Side-chain swaps in a minibinder against the MPN domain of VV1_0825

A leucine near the end of a helix offers a greasy surface, with an aspartate a few residues away on either side. It belongs to the target, the MPN domain of the UPF0758 protein VV1_0825 from Vibrio vulnificus. Every structure and binding outcome here is a computed prediction, and nothing has been measured.

Target sequence: ALTSPQHTKLYLSSMLRDRHREAFYVLFLDNQNRVIKDEVMFEGTIDAASVYPREVVKRALHYNAAALILAHNHPSGVAEPSQADRRITRRLSDALGLVDIRVLDHFVVGDGEVVSFAERGWI

Starting minibinder, 91 residues: NSNELDPNGGPLSVHQKMRMVQKLIDLLEAAETQEQLDSVIDQARIAADAVASLKAKSLLRAVARNIAAGRTQAALDILRDYYRELERQAQ

In silico complex, binder last:
């Protein structure tokens, strides 16, 4: 189980940092914020055309998740989130909120750095 | 709690569906810009995917179509009728 934001950053960095392509990763959590399942949901350039909120909602409902943590990597190594990253996060939060599923954070993984949307006040 | 189970075997309980539909109603009633209306269209399509019943899917897709056509009141009428049906199921 992931017990802190720092533990979560380390875990996600280990899973995503060295990937050559962008991958969109989701941690599905129960009501006690324990990880039920984690998986790569989308690969390739992460934008509005490649991230499908309908599929994330369906997956979350399949696992009976109460909350999600989102993550993706930037192969460039630069962890600073783009405007597209912020728009996708808002779209996903709105979609999941429709069915009472919370997005707790979105982490962007670079080389040696991980940026948290929650720490930035964006969530 | 048998009222929490979806009679069609889908992932949402009747009460979860009621909350979802109420959120759509609230969003549509509050929408003042095309961007807000486009967001509600998007969410109605997502709601359609989340319900198991083909009838419910059709109604929610019709909500999206009516909003897109500028027929906001028709979309609200569909949502409110569906909400009343869900209320009956919850009893």
């Amino acid at each position: 189980a992931l017990t802190s934001p720092q533990h979560t950053k380390l875990y996600l960095s280990s899973m995503l940092r060295d990937r050559h392509r962008e991958a969109f990763y989701v941690l599905f959590l129960d009501n006690q914020n324990r990880v039920i399942k984690d998986e790569v949901m989308f690969e390739g350039t992460i934008d509005a055309a490649s991230v499908y909120p309908r599929e994330v909602v369906k997956r979350a409902l399949h696992y009976n998740a109460a909350a999600l943590i989102l993550a993706h990597n930037h192969p460039s190594g630069v962890a600073e989130p783009s405007q597209a990253d912020r728009r996708i996060t808002r779209r996903l939060s709105d979609a999941l909120g429709l069915v009472d599923i919370r997005v707790l954070d979105h982490f962007v993984v670079g080389d040696g750095e991980v940026v948290s949307f929650a720490e930035r006040g964006w969530i | 709690n048998s009222n929490e189970l979806d009679p069609n075997g889908g992932p949402l309980s009747v009460h979860q569906k009621m909350r979802m539909v109420q959120k759509l109603i609230d969003l549509l009633e509050a929408a003042e810009t095309q961007e807000q209306l486009d967001s509600v269209i998007d969410q109605a399509r997502i709601a359609a995917d989340a319900v198991a019943s083909l009838k419910a899917k059709s109604l929610l897709r019709a909500v999206a179509r009516n909003i897109a056509a500028g027929r906001t009141q028709a979309a609200l009428d569909i949502l409110r009728d569906y909400y009343r049906e869900l209320e009956r199921q919850a009893q």

That leucine is target Leu98, and binder Met20, Lys23, Leu24 and Ile46 all start out against it. Binder Pro11 and Leu12 reach target Leu61 from a loop. Salt bridges join binder Arg19 and Lys23 to target Asp100, binder Asp42 to target Arg91, and binder Asp49 to target Arg54. Every swap is in the binder, and each trial is built on and compared with the best design so far.

Trial 1. What does p.Leu12Val do in the binder's loop?

Result: It is predicted to be severely damaging and is dropped. Binder Leu12 rests against target Leu61 and Val99, whereas the valine variant cannot be placed reliably. The shorter, beta-branched side chain may fail to reach those nonpolar partners.

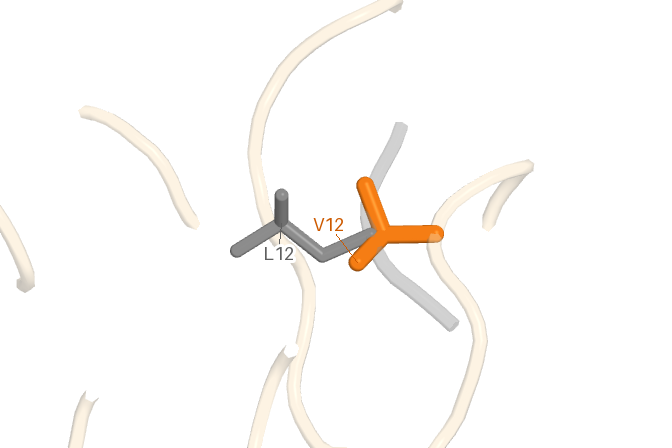
Close-up of p.Leu12Val with the old binder laid onto the new pose, the old side chain gray and the new one orange; target residues, blue in close-ups, are too distant to draw here. Each close-up shows one of several predicted models, with close polar atoms joined by dashes; only those that persist from model to model count as bonds in the text.

Trial 2. How does p.Gln73Arg in helix 4 fare?

Result: The swap is predicted to be harmless, but is not kept. Neither side chain holds a contact with the target. Binder Leu12 and Ile46 lose some packing, with no evident cost.

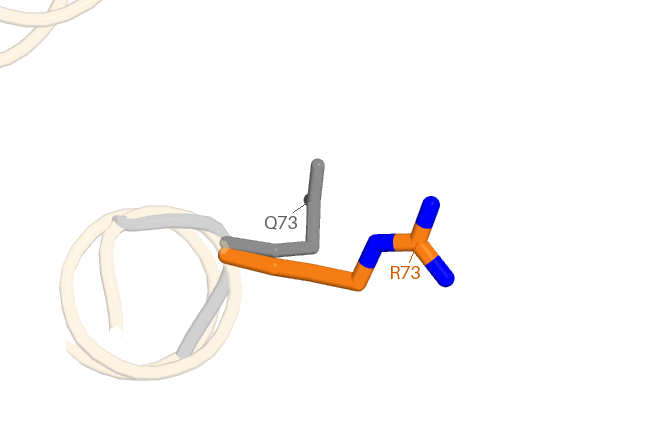
Close-up of p.Gln73Arg, with no target residue near enough to draw.

Trial 3. What follows from p.Lys23Val in helix 1 with p.Ile46Phe in helix 2?

Result: The pair is predicted to be very harmful and is discarded. Binder Lys23 normally touches target Leu98, pairs with Asp100 and hydrogen-bonds to the Gly97 backbone, while binder Ile46 sits among target Arg54, Val57, Ala95 and Leu98. The variant has no dependable binding arrangement. Lost polar bonds or crowding by the ring could be responsible.

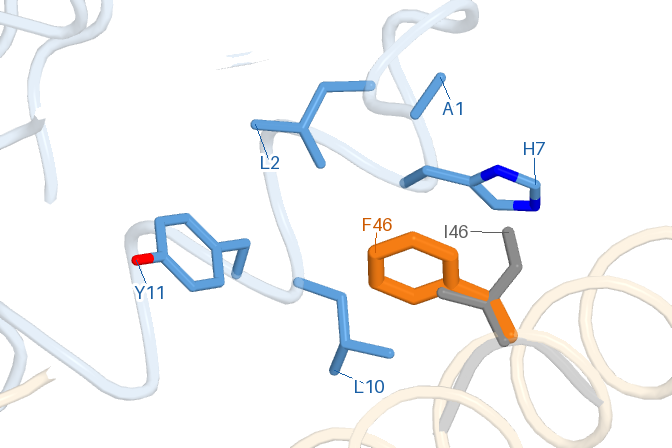
Close-up of p.Ile46Phe, with the old binder laid onto the new pose, showing target Ala1, Leu2, His7, Leu10 and Tyr11.

Trial 4. What about p.Pro11Leu in the loop, with p.Asp42Glu and p.Ile46Leu in helix 2?

Result: These are predicted to be tolerated, and the start remains the best design so far. Binder Glu42 preserves the bridge to target Arg91. Binder Leu11 lets go of target Leu61, and binder Leu46 retains only target Arg54 and Ala95. New contacts may compensate, as binder Leu5 finds target Leu61 and binder Pro7 finds target Lys58 and His62.

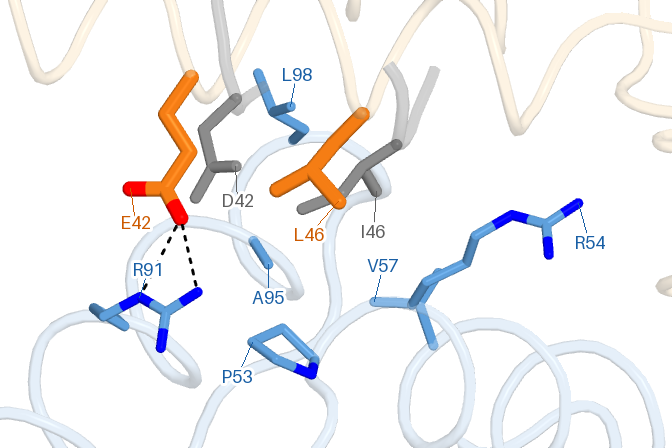
Close-up of p.Ile46Leu and p.Asp42Glu, with target residues including Arg54, Arg91, Ala95 and Leu98.

Trial 5. How does the design respond to p.Leu12Trp and p.Asp42Trp?

Result: Together they are predicted to be highly damaging, and neither is kept. The binder loses the charge that pairs with target Arg91, and a bulky ring replaces the leucine beside target Leu61 and Val99. No trustworthy complex emerges, and either swap could be the cause.

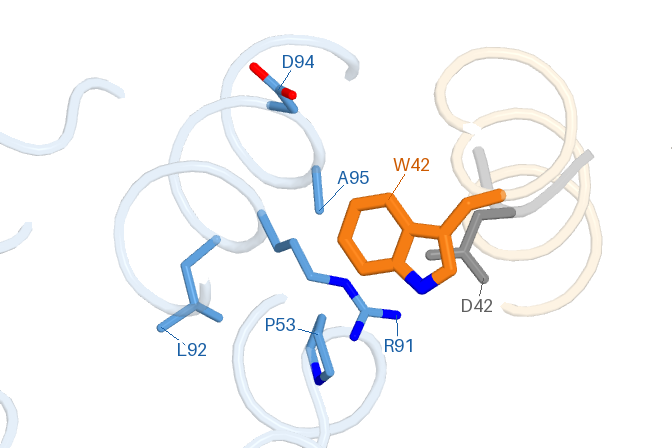
Close-up of p.Asp42Trp with target Pro53, Arg91, Leu92, Asp94 and Ala95.

Trial 6. What happens when p.Leu12Val is paired with p.Arg19Asn in helix 1?

Result: This is predicted to be severely harmful and is set aside. Asparagine cannot reproduce the salt bridge to target Asp100, and the binder's placement becomes uncertain. Since p.Leu12Val does similar harm alone, the cost of losing binder Arg19 is unknown.

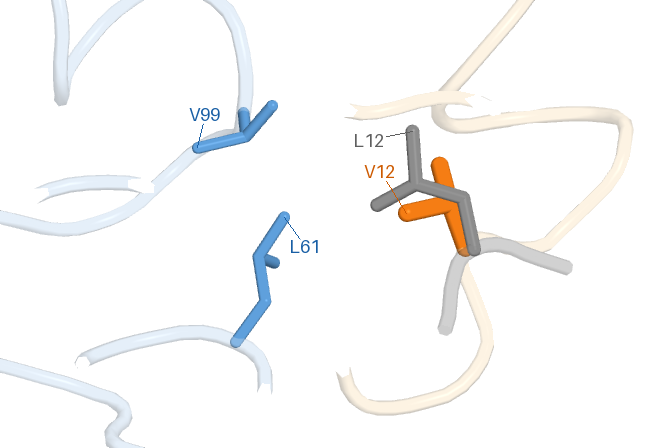
Close-up of p.Leu12Val with target Leu61 and Val99.

Trial 7. What is the effect of p.Arg19Tyr, p.Ile46Met and p.Asp49Glu, across helices 1 and 2?

Result: The set is predicted to be very damaging and is not retained. It removes a charged partner of target Asp100, puts a flexible chain in place of isoleucine near target Ala95, and lengthens the acid facing target Arg54. Without a reliable model of the complex, the blame cannot be divided.

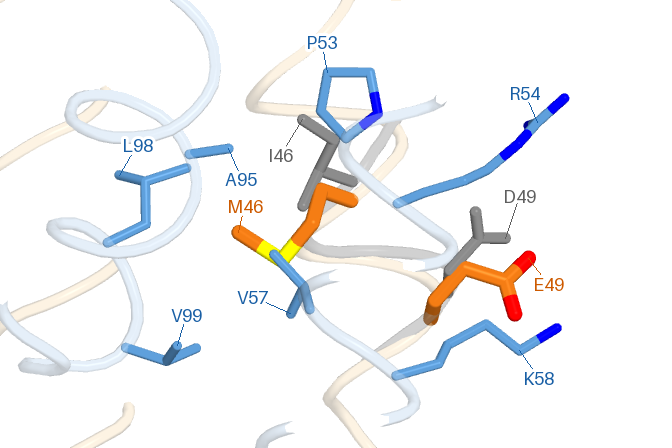
Close-up of p.Ile46Met and p.Asp49Glu, with target residues including Arg54, Val57, Ala95 and Leu98.

Trial 8. What does p.Asp49Gly do in helix 2?

Result: It is predicted to be advantageous and enters the best design so far. Binder Asp49 lies against target Arg54 and forms a salt bridge with it, while glycine only grazes target Arg54 and Lys58. Binder Ile46 also leaves target Leu98, and binder Lys57 and Arg61 approach the like charge of target Arg54. These contacts do not explain the gain.

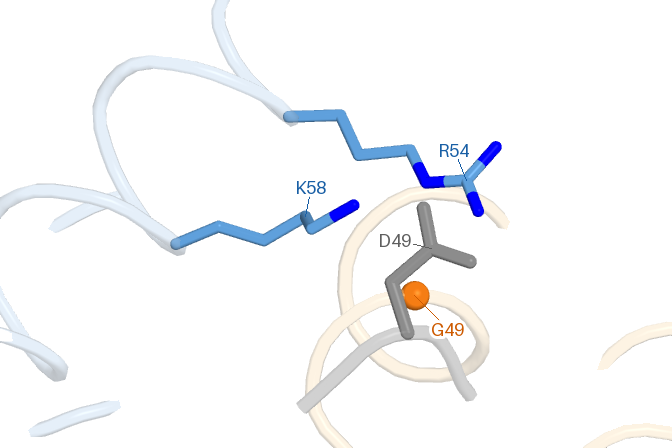
Close-up of p.Asp49Gly with target Arg54 and Lys58.

Trial 9. How do the loop swaps p.Ser2Asn and p.Pro11Ala fare with p.Gln43Ala in helix 2?

Result: They are predicted to be harmless, and are not carried forward. Alanine touches target Leu98 as binder Gln43 does. Binder positions 11 and 12 lose their packing with target Leu61, perhaps offset by new hydrogen bonds from binder Asp6 to target His62 and between the backbones of binder Gly10 and target Leu61.

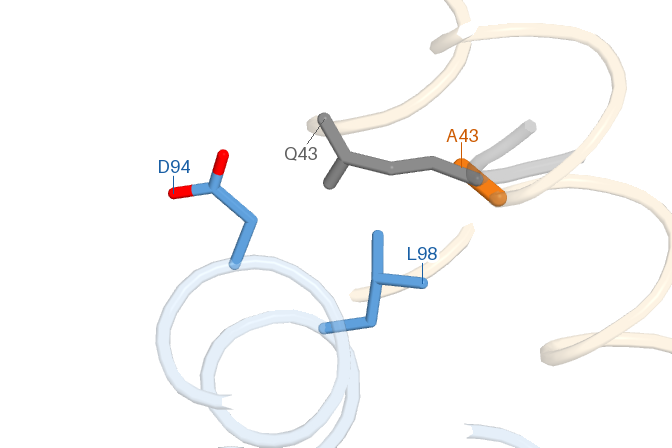
Close-up of p.Gln43Ala with target Asp94 and Leu98.

Trial 10. What comes of p.Met20Tyr and p.Lys23Tyr in helix 1, plus p.Ser39Asn in helix 2?

Result: The combination is predicted to be highly harmful and is dropped. Binder Met20 and Lys23 both lean on target Leu98, and binder Ser39 just brushes target Asp94. The variant finds no convincing position. Two rings a helical turn apart might crowd the site, but no swap is isolated.

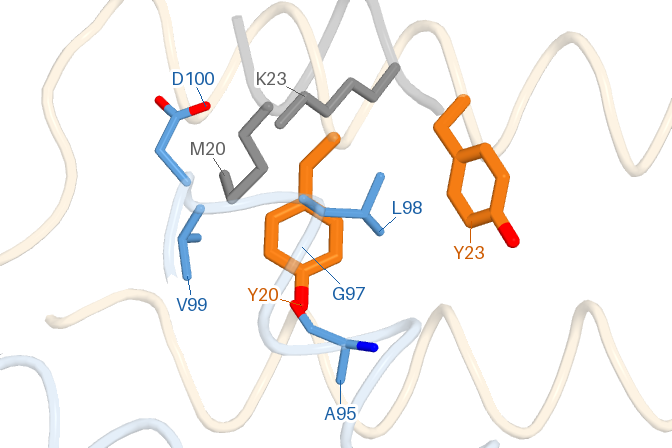
Close-up of p.Met20Tyr and p.Lys23Tyr with target Ala95, Gly97, Leu98, Val99 and Asp100.

Trial 11. What about p.Leu27Arg in helix 1, with p.Gln43Leu and p.Ala50Val in helix 2?

Result: This set is predicted to be strongly advantageous, and all three swaps are kept. Binder Leu27 has no lasting target contact, but arginine lies along target Asp94 and forms a salt bridge with it. Binder Leu43 covers target Asp94, Ala95 and Leu98, where glutamine meets only Leu98. Binder Val50 settles against target Val57, which alanine merely skims.

Elsewhere, binder Ile46 gains target Pro53, and the binder's positive charges withdraw from target Arg54. Fuller nonpolar packing and better charge matching probably contribute, though the credit belongs to the group.

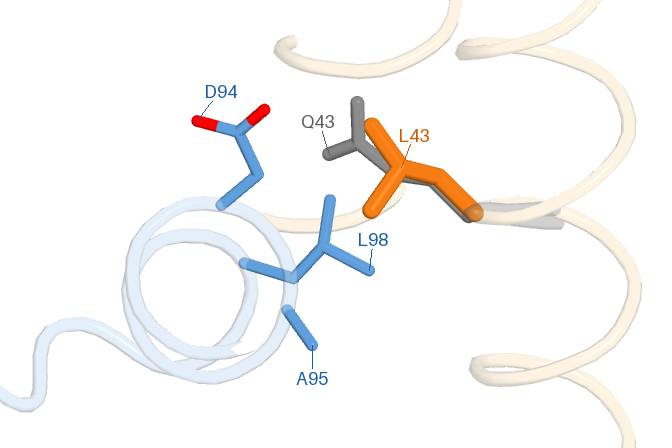
Close-up of p.Gln43Leu with target Asp94, Ala95 and Leu98.

Trial 12. What does p.Lys23Tyr do by itself?

Result: It is predicted to be tolerated, though lysine stays. Tyrosine gives up the bridge to target Asp100, but rests on target Gly97 and Leu98 and hydrogen-bonds to the backbone of Asp94 instead of Gly97. This looks like an even trade. The surrounding binder has changed since trial 10, so the swap's role there remains open.

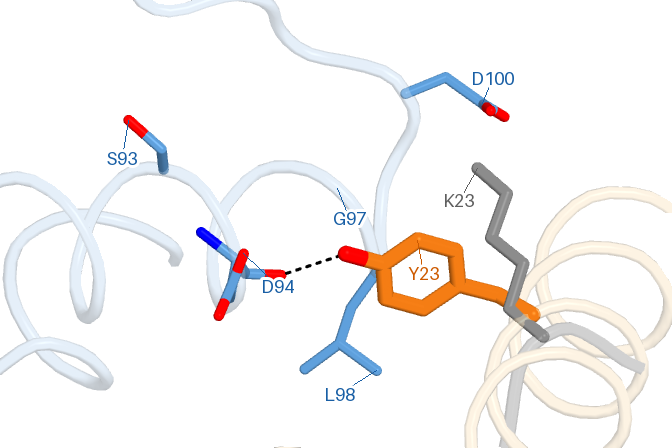
Close-up of p.Lys23Tyr with target Ser93, Asp94, Gly97, Leu98 and Asp100.

Trial 13. How does p.Ser39Trp in helix 2 fare?

Result: The swap is predicted to be harmless and is not adopted. Serine hardly reaches target Asp94, whereas tryptophan lies against target Arg91 and Asp94 and hydrogen-bonds to the latter. Losses elsewhere may cancel this, as binder Ile46 leaves target Pro53 and Ala95, and binder Val50 shifts from target Val57 to Leu61.

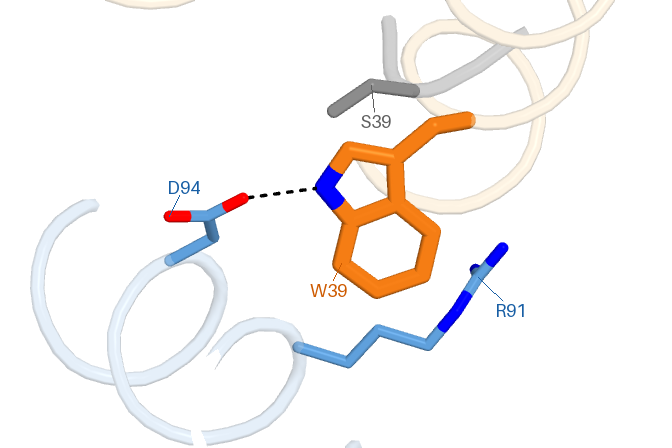
Close-up of p.Ser39Trp with target Arg91 and Asp94.

Trial 14. What follows from p.Pro11Arg in the loop and p.Gln36Glu in helix 2?

Result: The pair is predicted to be tolerated, leaving the best design so far unchanged. Arginine loses proline's contact with target Leu61, and binder position 36 has no stable partner either way. The loop seems to adapt, with binder Asn3 meeting target Ile36 and binder Leu5 meeting target His62.

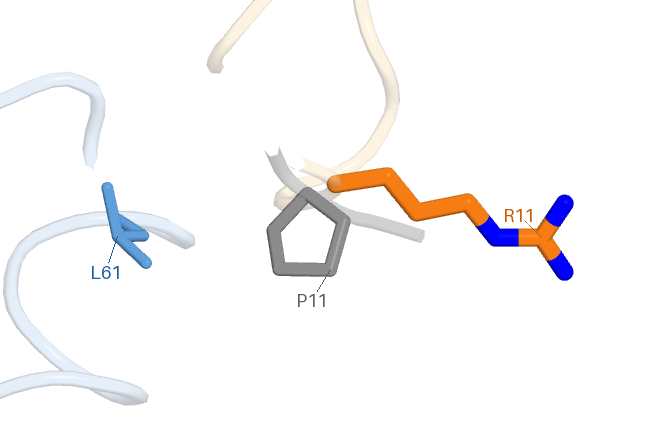
Close-up of p.Pro11Arg with target Leu61.

Trial 15. What is the effect of p.Gly10Val in the loop with p.Thr72Asp in helix 4?

Result: Together they are predicted to be helpful, and both are carried forward. Binder Gly10 holds no target contact, but valine nestles against target Lys58 and Leu61. The backbone of binder Asn8 now hydrogen-bonds to target Lys58, and binder Val50 adds target Arg54 and Lys58, although binder Met20 leaves target Leu98. Binder position 72 has no steady partner before or after, so the valine is the likelier cause, but it is not tested alone.

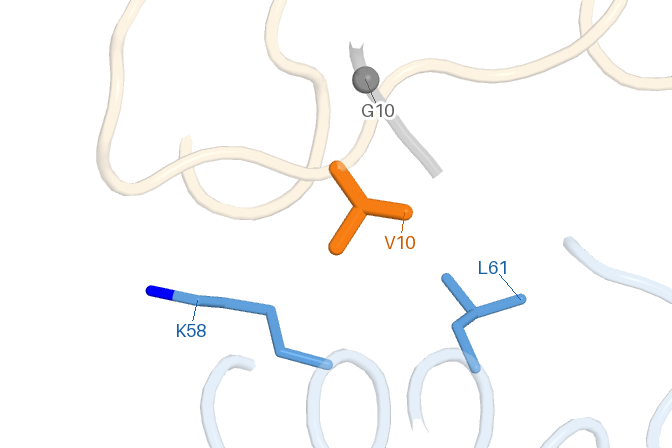
Close-up of p.Gly10Val with target Lys58 and Leu61.

Trial 16. How does the design respond to p.Val10Trp and p.Val50Tyr?

Result: The pair is predicted to be severely damaging, so both valines stay. Binder Trp10 touches target Leu61 and His62, while binder Tyr50 reaches target Val57, Leu98 and Val99 and hydrogen-bonds to the Ala95 backbone. Both positions lose target Lys58, however. The hydrogen bonds from binder Asn8 and Lys23 also disappear, and binder Leu43 leaves target Ala95. One or both rings may push their neighbours out of place.

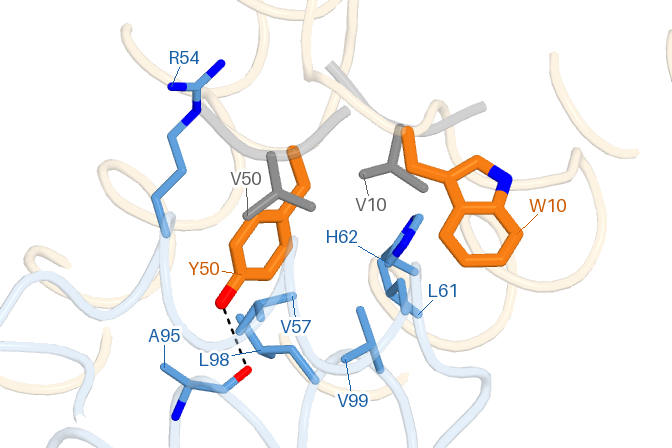
Close-up of p.Val50Tyr and p.Val10Trp, with target residues including Val57, Leu61, His62, Ala95 and Leu98.

Trial 17. What comes of p.Leu5Asn in the loop with p.Gly49Asp in helix 2?

Result: They are predicted to be harmless, and are not kept. Binder position 5 has no regular target contact in either form. Aspartate restores the salt bridge to target Arg54, which glycine only grazes, without a net gain. Taken with trial 8, this suggests that the bridge is dispensable and that glycine's advantage depends on its surroundings.

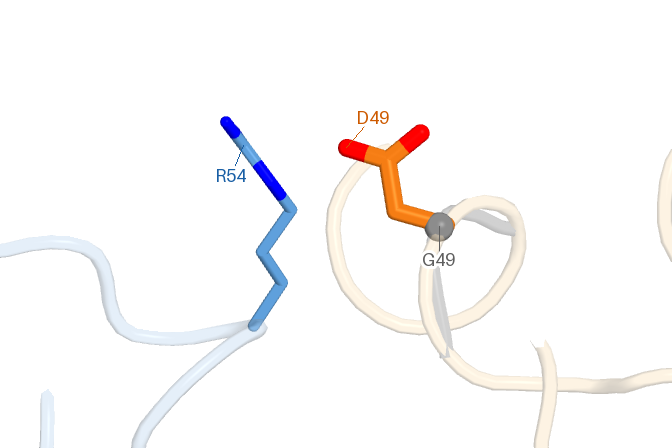
Close-up of p.Gly49Asp with target Arg54.

The overall best is the design from trial 15, which is predicted to be far better than the start. It carries p.Gly10Val, p.Leu27Arg, p.Gln43Leu, p.Asp49Gly, p.Ala50Val and p.Thr72Asp.

Final sequence: NSNELDPNGVPLSVHQKMRMVQKLIDRLEAAETQEQLDSVIDLARIAAGVVASLKAKSLLRAVARNIAAGRDQAALDILRDYYRELERQAQ

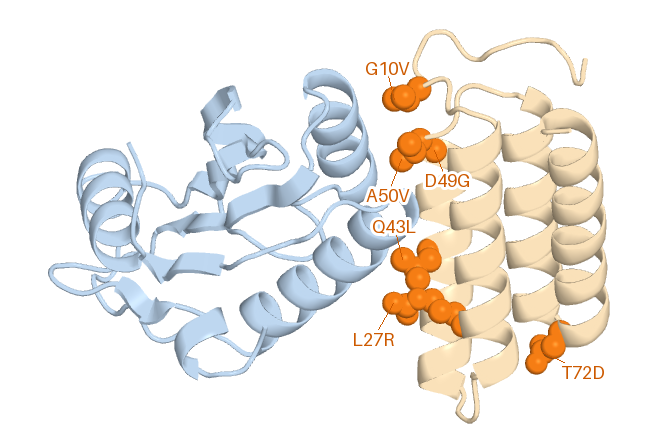
The whole final complex, with the target pale blue, the binder pale orange and the side chains that differ from the start as orange spheres.

The predictions favor a centre of medium-sized nonpolar side chains. Binder Leu24 and Leu43 cover target Leu98, binder Ile46 meets target Pro53, Arg54 and Ala95, and binder Val50 meets target Arg54, Val57 and Lys58. From the loop, binder Val10 extends this surface to target Leu61, beside the backbone hydrogen bond from binder Asn8 to target Lys58.

Around that centre, the favored design matches charges: binder Arg19 and Lys23 face target Asp100, binder Arg27 faces target Asp94, and an acid at binder position 42 faces target Arg91. Tyrosine can stand in at binder position 23, position 11 accepts varied side chains, and position 49 needs no acid.

The predictions argue against shortening binder Leu12 to valine, although that lesson comes from the starting design and Leu12 is not among the final contacts. They also disfavor paired aromatic swaps at binder positions 10 and 50, 12 and 42, or 20 and 23, and the combinations that put phenylalanine or methionine at 46. Those warnings apply to the groups as tested. Overall, they favor compact side chains that add packing over bulk that unsettles neighbouring contacts.